# Mutating a minibinder against the lactose phosphotransferase system repressor

The target is the lactose phosphotransferase system repressor of Lactococcus lactis subsp. lactis.

Target sequence: MNKKRRLEKILDMLKIDGTITIKEIIDELDISDMTARRDLDALEADGLLTRTHGGAQLLSSKKPLEKTHIEKKSLNTKEKIDIAKKACSLIKDGDTIFIGPGTTLVQLALELKGRKGYKIRVITNSLPVFLILNDSETIDLLLLGGEYREITGAFVGSMASTNLKAMRFAKAFVRANAVTHNSIATYSDKEGVIQQLALNNAVEKFLLVDSTKFDRYDFFNFYNLDQLDTIITDNQISPQHLEEFSQYTTILKAD

Starting binder sequence: SNEEIEMLEREIEFVKDEIAMIKVILREQEPGSPGSKGLEVFLDKLQALLDELIEELREARAQ

Co-folded model of the target and the binder:
């Protein structure tokens, strides 16, 4: 790896976390301690970062991108928890439900794990949902296996689709990356197909999205809003979005 | 390509979001529980994947 590419990679790593250590640079780039320190000194001399005791950080005039990103995610975490709690309140004893992949759905799994006196069956294609629920005494759990997507921890593909077609649910809970007009979208067509099948095979069809997903688009439209029973979103949804999207389906605000 | 770069940027954003949420979930879990251990393994896999995606993005931008 030449010096130019090495310096660019250090900057890319720094942008993700807002800080970087000498150890991280050595481990990631397989270079010496001396080389890592020289590289950081050169980048500081060029005005591209600020040295710290054991590494570097973004310039004080720019907030660390990764720390700011994580802090925003932490603030939005309450909205996802509220959505999950509202969804959990709709699940009744004896229900057979589908839970799709996504961090809001992982939070739904956590809410269900904490409940007592309910016996439900959960089908999921999400590895992290399975990992939360697999030691629950009150949940009969089925993992829908298939081709594994590392990005989302989801199982997809023809084996998953074939098995899902034979299943029926009282309720299905899925996420989307984008909601616009009468359309729900995600990036991966393979995940979109699984979510479409799960919704089609459910009596009640739920979409869990935080309010930042409205008026967005993505590459693969997998369902129409007017085919859903309910969208559960946080109470930060604008009055304009609430009015617009309520014409297609029921919108339930979580708080 | 611009399409490749855009795809990688989106994948990186997804992985960062998932890492952040799993860290929150782990803070609420009993240490050493089966769910906690599995989530820790999954978190480690996501962190490794994030490093790979960042490298791929850097290489794509160098084209």
């Amino acid at each position: 790896m030449n010096k130019k590419r090495r310096l660019e990679k250090i900057l890319d790593m720094l942008k993700i976390d807002g800080t970087i250590t000498i150890k991280e640079i050595i481990d990631e780039l397989d270079i010496s301690d001396m080389t890592a320190r020289r590289d950081l000194d050169a980048l500081e001399a060029d005005g591209l970062l600020t040295r710290t005791h054991g590494g570097a950080q973004l310039l004080s005039s720019k907030k660390p991108l990764e720390k700011t990103h994580i802090e925003k995610k932490s603030l939005n975490t309450k909205e996802k928890i509220d959505i999950a709690k509202k969804a959990c309140s709709l699940i009744k004893d004896g229900d057979t439900i589908f839970i799709g992949p996504g961090t809001t759905l992982v939070q739904l799994a956590l809410e269900l794990k904490g409940r007592k006196g309910y016996k439900i069956r959960v089908i999921t294609n999400s590895l992290p949902v399975f990992l939360i629920l697999n030691d629950s005494e009150t949940i009969d759990l089925l993992l829908l296996g298939g081709e594994y997507r590392e990005i989302t921890g989801a199982f997809v593909g023809s084996m998953a689709s074939t098995n899902l077609k034979a299943m029926r649910f009282a309720k299905a809970f899925v996420r989307a990356n984008a909601v616009t007009h009468n359309s729900i979208a995600t990036y991966s067509d393979k995940e979109g197909v699984i979510q479409q099948l799960a919704l089609n095979n459910a009596v009640e069809k739920f979409l869990l999205v935080d309010s930042t997903k409205f008026d967005r688009y993505d590459f693969f439209n997998f369902y129409n809003l007017d085919q859903l029973d309910t969208i559960i979103t946080d109470n930060q949804i604008s009055p304009q979005h609430l009015e617009e999207f309520s014409q297609y389906t029921t919108i339930l605000k979580a708080d | 390509s611009n399409e490749e770069i855009e795809m990688l940027e989106r994948e990186i954003e997804f992985v960062k979001d998932e890492i952040a949420m799993i860290k929150v979930i782990l803070r609420e879990q009993e240490p050493g529980s089966p769910g906690s251990k599995g989530l820790e393994v999954f978190l480690d896999k996501l962190q490794a994947l994030l490093d790979e995606l960042i490298e791929e993005l850097r290489e794509a931008r160098a084209q």

All structures and effects on binding described here are computed predictions, not laboratory measurements.

## 1. F42T

The starting binder is our first template. Its Phe42, on helix 2, rests against target Pro128 and Gly153. Will F42T let the binder engage the target more strongly?

No, less strongly, the prediction says. The candidate finds no reliable placement, perhaps because threonine cannot cover the surface that the aromatic ring does.

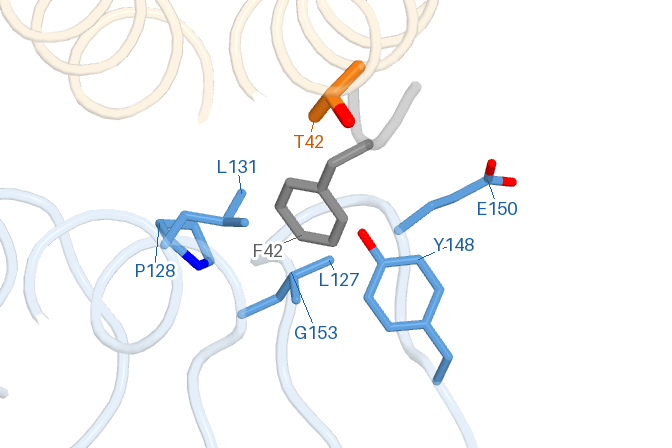
F42T near target Pro128 and Gly153, with the old side chain gray, the new one orange and target residues blue. Throughout, dashed lines are the polar contacts of just the one model drawn; a bond that most other predictions lack is treated as absent in the text.

## 2. F42S

Does replacing the same ring with serine, F42S, bring about stronger binding than the template's?

No, predicted binding weakens greatly, and the pose is again uncertain. Serine is smaller still than threonine, which fits a need for nonpolar bulk here.

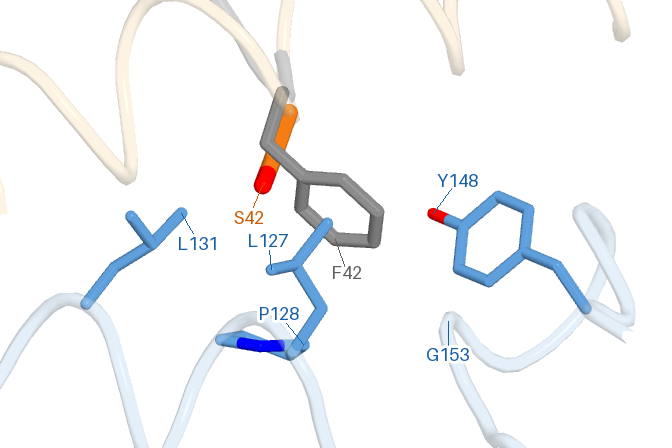
F42S overlaid on the template's pose, near target Leu127, Pro128 and Gly153.

## 3. G35R and R58Y

On helix 2, binder Gly35 grazes target Leu131 and Asp135, while binder Arg58 has no lasting contact. Is the G35R, R58Y candidate predicted to improve on the template?

No, it is a step backward, with no dependable pose. Arginine may be too large for position 35, but neither mutation is tested alone.

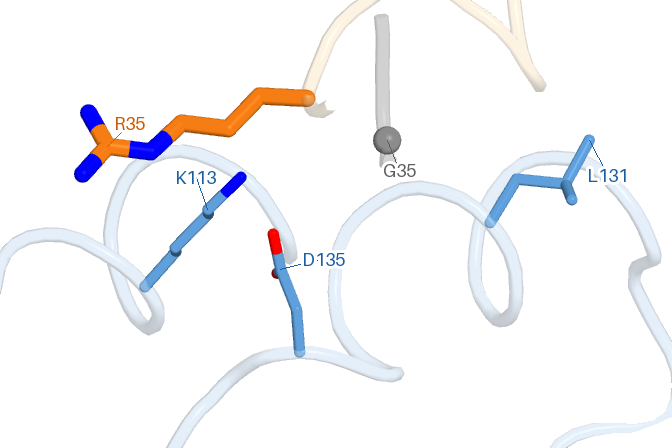
G35R overlaid on the template's pose, near target Lys113, Leu131 and Asp135.

## 4. E11D

Binder Glu11, on helix 1, lies against target Ile151. Will E11D let the binder hold the target more strongly?

Yes, far more strongly in the model, and this becomes the template. Asp11 still meets target Ile151, and the binder shifts. The same charge on a shorter side chain may allow a better fit, though the contacts alone do not explain so large a gain.

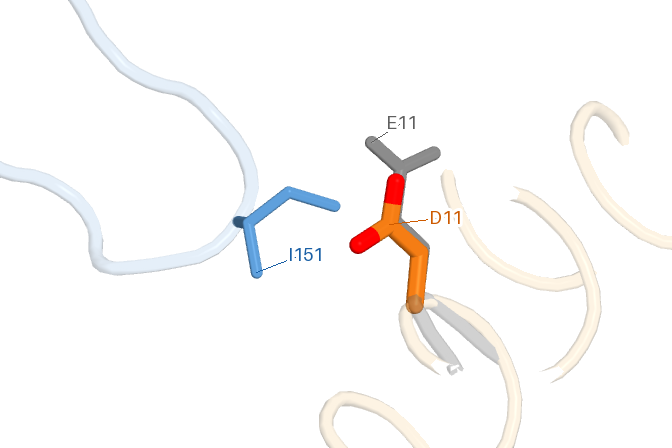
E11D beside target Ile151, with the old binder overlaid on the new pose.

## 5. E6Q, E18A, V24I and K45V

On helix 1, Glu6 has no steady partner, Glu18 brushes target Thr103, and Val24 meets target Thr77. On helix 2, Lys45 leans on target Leu127. Do E6Q, E18A, V24I and K45V together strengthen binding?

No, computed binding weakens sharply, and no trustworthy pose emerges. Shortening binder residues 18 and 45 may remove useful contact, but the blame cannot be divided.

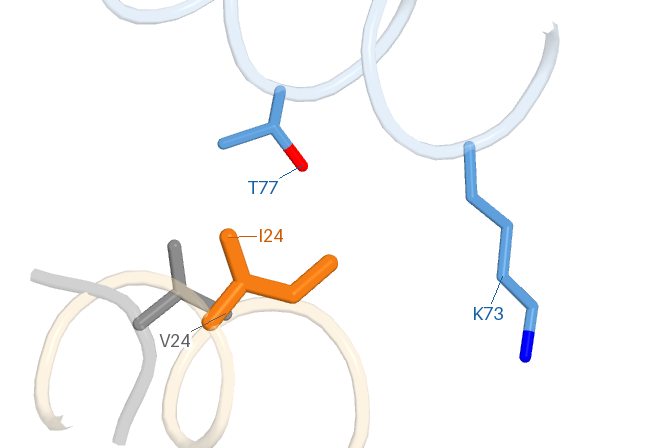
V24I near target Lys73 and Thr77.

## 6. E28H, F42I, L49K and R61S

Binder Glu28, on helix 1, skims target Thr77 and Ile81. On helix 2, Phe42 covers target Pro128 and Gly153, Leu49 meets target Glu150 and Ile151, and Arg61 makes no stable contact. Would you expect E28H, F42I, L49K and R61S to be an improvement?

The prediction is a large step backward, with the placement unresolved. Losing the ring again is a plausible cause, as is putting a charge where leucine packed.

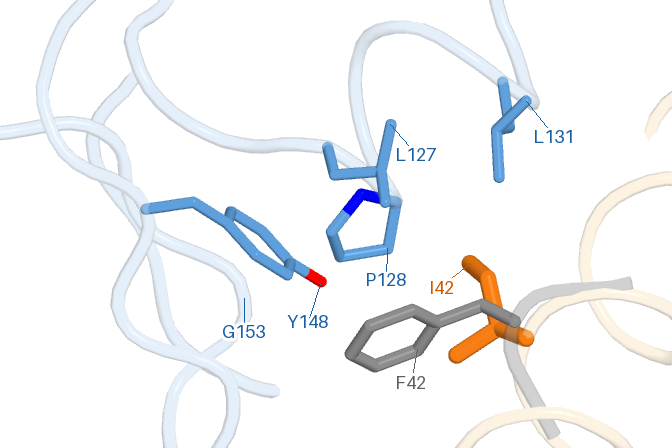
F42I overlaid on the template's pose, near target Pro128, Leu131 and Gly153.

## 7. I25N

Binder Ile25, on helix 1, lightly touches target Thr77, Thr103, Gln107 and Leu110. Will I25N let the binder engage more strongly?

No, far less strongly, by prediction. The binder moves, and Asn25 hydrogen-bonds to target Gln107 and contacts Leu110. That bond probably cannot repay the cost of taking a polar amide out of water and giving up a hydrophobic side chain.

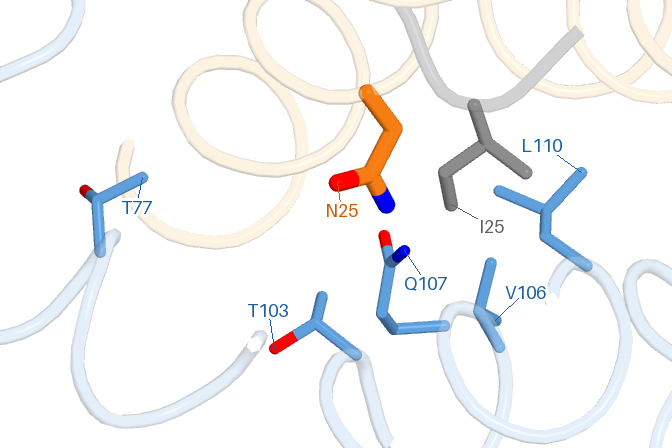
I25N among target Thr77, Thr103, Val106, Gln107 and Leu110.

## 8. E13L, E18W, I25N and L39A

On helix 1, Glu13 has no regular partner, while Glu18 and Ile25 both graze the area around target Thr103. Leu39, on helix 2, sits against target Val106 and Ile132. Do E13L, E18W, I25N and L39A bring about stronger binding?

No, modelled binding falls steeply, leaving no credible pose. I25N, damaging alone, may be explanation enough, although trimming Leu39 could also cost hydrophobic packing.

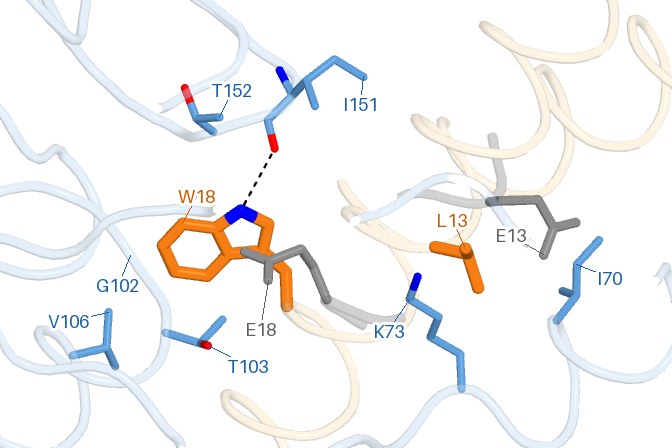
E18W and E13L, with target residues including Lys73, Thr103 and Ile151.

## 9. E28Q and L46Q

Binder Glu28 only skims target Thr77 and Ile81, and Leu46, on helix 2, just reaches target Glu150 and Ile151. Is the E28Q, L46Q candidate predicted to be an improvement?

Yes, and it becomes the template. Gln28 hydrogen-bonds to target Gln107 and rests on Leu110, while binder Gln46 bonds to the backbone of target Glu150. As the pose shifts, binder Glu18, Met21 and Ile25 gain contacts, and Pro34, Leu39 and Val41 lose some. Glutamine can both donate and accept hydrogen bonds, which may turn glancing contacts into anchors, but the gain belongs to the pair.

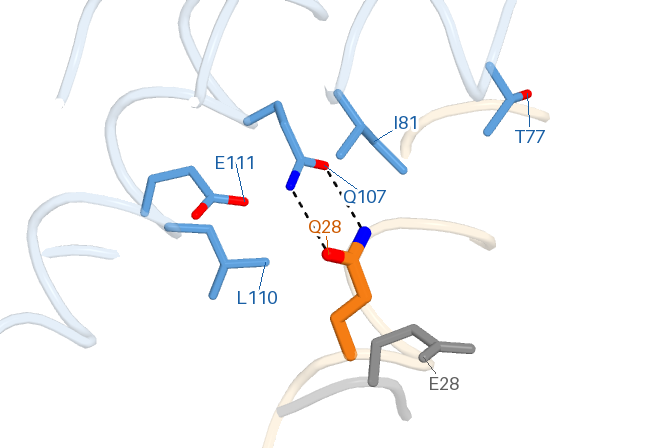
E28Q near target Thr77, Ile81, Gln107 and Leu110.

## 10. A20M

Binder Ala20, on helix 1, touches target Leu75. Will A20M let the binder grip more strongly?

No, about as strongly in the prediction, so the template stays. Met20 meets the same leucine, and its extra length apparently finds nothing more to hold.

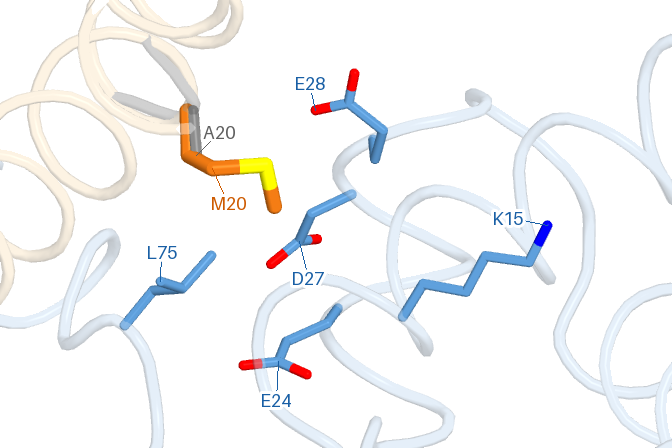
A20M with target Leu75 among the residues shown.

## 11. D11F, E18D, M21F and Q29I

On helix 1, Asp11 meets target Ile151, Glu18 meets target Thr103, and Met21 nestles among target Thr77, Lys80, Thr103 and Gln107. In the binder's loop, Gln29 contacts target Leu110 and Ile132. Do D11F, E18D, M21F and Q29I produce stronger binding?

No, predicted binding is much weaker. Phe11 turns to target Tyr187, Asp18 hydrogen-bonds to target Thr103 and pairs with Arg175, Phe21 adds target Ile81, and Ile29 keeps the same partners. But the binder shifts, separating its Arg10, Ile25 and Pro34 from target Tyr187, Gln107 and Asp135, respectively. The rigid rings may displace it, so that new local contacts come at a cost elsewhere.

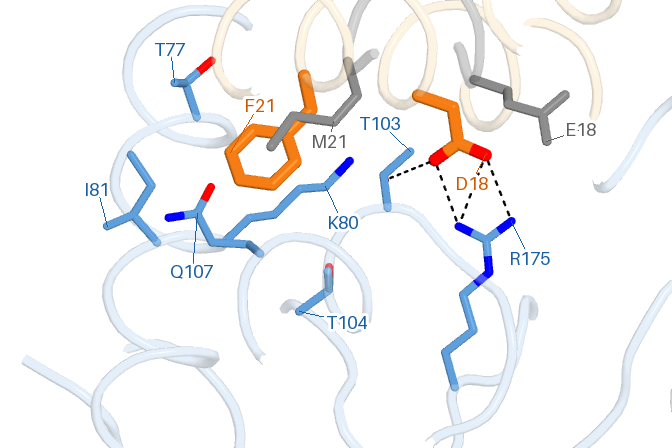
M21F and E18D near target Lys80, Ile81, Thr103 and Arg175.

## 12. F14D, V24Y, Q29I and G35S

Binder Phe14, on helix 1, covers target Ile151, Thr152 and Arg175. Binder Val24 meets target Thr77, Gln29 meets target Leu110 and Ile132, and the Gly35 backbone hydrogen-bonds to target Asp135. Are F14D, V24Y, Q29I and G35S predicted to improve on the template?

Yes, and all four carry forward. In a shifted pose, Asp14 scarcely reaches target Ile151, Tyr24 lies on target Ile81, and Ile29 on target Lys113. Ser35 keeps the backbone bond and adds hydrogen bonds to target Lys113, Asp135 and the backbones of Leu131 and Ile132.

Binder Ile25 and Leu39 gain hydrophobic partners, while Glu18 leaves target Thr103, Ile25 leaves target Gln107, and Gln28 loses its hydrogen bond. Serine's small hydroxyl may fit where arginine could not, though no candidate isolates its effect.

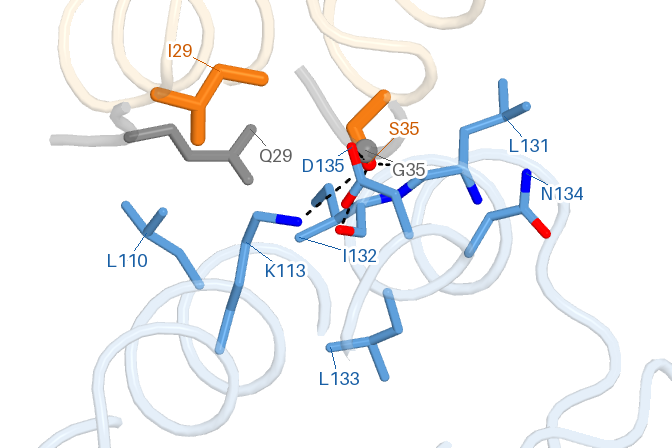
G35S and Q29I near target Lys113, Leu131, Ile132 and Asp135.

## 13. Q28E

Binder Gln28 now rests on target Leu110. Will Q28E let the binder engage more strongly?

No, about as strongly in the model, and Gln28 stays. Glu28 keeps that contact, and a shift lets binder Asp17 form a salt bridge with target Lys73. In this template, the side chain's shape seems to matter more than its charge.

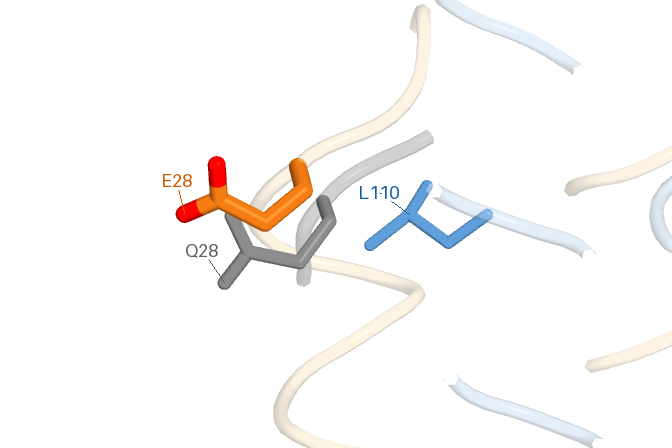
Q28E beside target Leu110.

## 14. E52R

Binder Glu52, on helix 2, has no consistent contact with the target. Does E52R bring about stronger binding?

No, predicted binding roughly matches the template, which is kept. Arg52 forms a salt bridge with target Glu150, but competition from water may leave little net benefit.

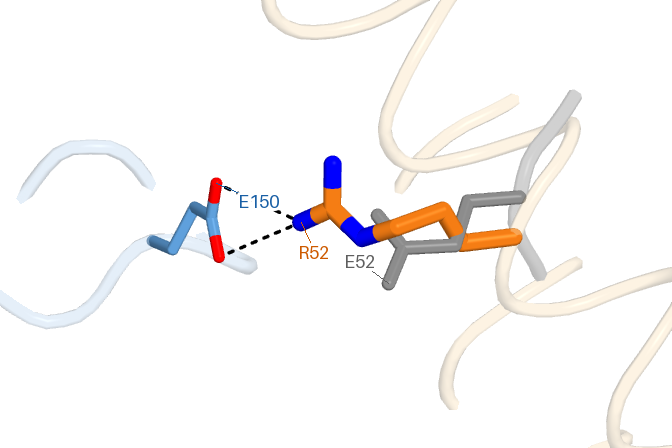
E52R beside target Glu150.

## 15. V15L and L50V

Binder Val15, on helix 1, touches target Ile151, while Leu50, on helix 2, has no steady target partner. Is the V15L, L50V candidate predicted to be an improvement?

No, it is roughly equal and is not kept. The pose moves, but Leu15 still meets target Ile151 and Val50 gains no partner. These conservative swaps appear to preserve similar packing.

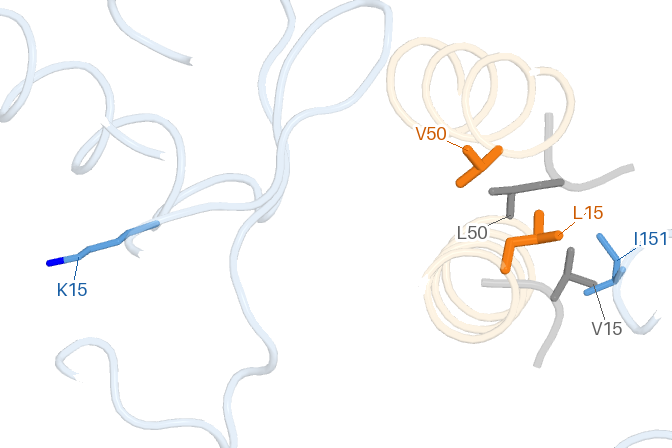
V15L and L50V with target Lys15 and Ile151.

## The best design and what the target wants

Candidate 12 is the best overall, predicted to bind far better than the start. It carries E11D, F14D, V24Y, E28Q, Q29I, G35S and L46Q, and its interface is modelled with confidence.

Final sequence: SNEEIEMLERDIEDVKDEIAMIKYILRQIEPGSPSSKGLEVFLDKQQALLDELIEELREARAQ

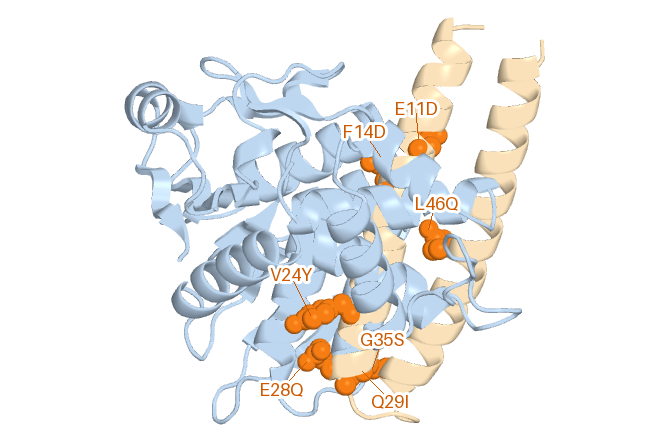
The final complex, with the target pale blue, the binder pale orange and side chains that differ from the start as orange spheres.

The predictions favor a hydrophobic center: aromatic Phe42 over target Leu127, Pro128, Leu131 and Gly153, and aliphatic Ile25 against target Val106, Leu110 and Ile132. Binder Leu39 adjoins them, and flexible Met21 lies among target Lys80, Thr103, Val106 and Gln107. Target Ile151 is surrounded by binder Val15, Leu49, Leu53 and Asp11, with aspartate strongly preferred to glutamate at position 11.

Around this center, the favored designs have neutral polar side chains that reach the target's backbone, Ser35 and Gln46, although each arrives with other mutations. Binder Arg10 lies against target Tyr187 and pairs with Asp218.

The predictions argue against small polar residues at binder position 42 and asparagine at 25, and less certainly against arginine at 35 or rings at 11 and 21. They give little reward for extra bulk at 20 or a salt bridge from 52.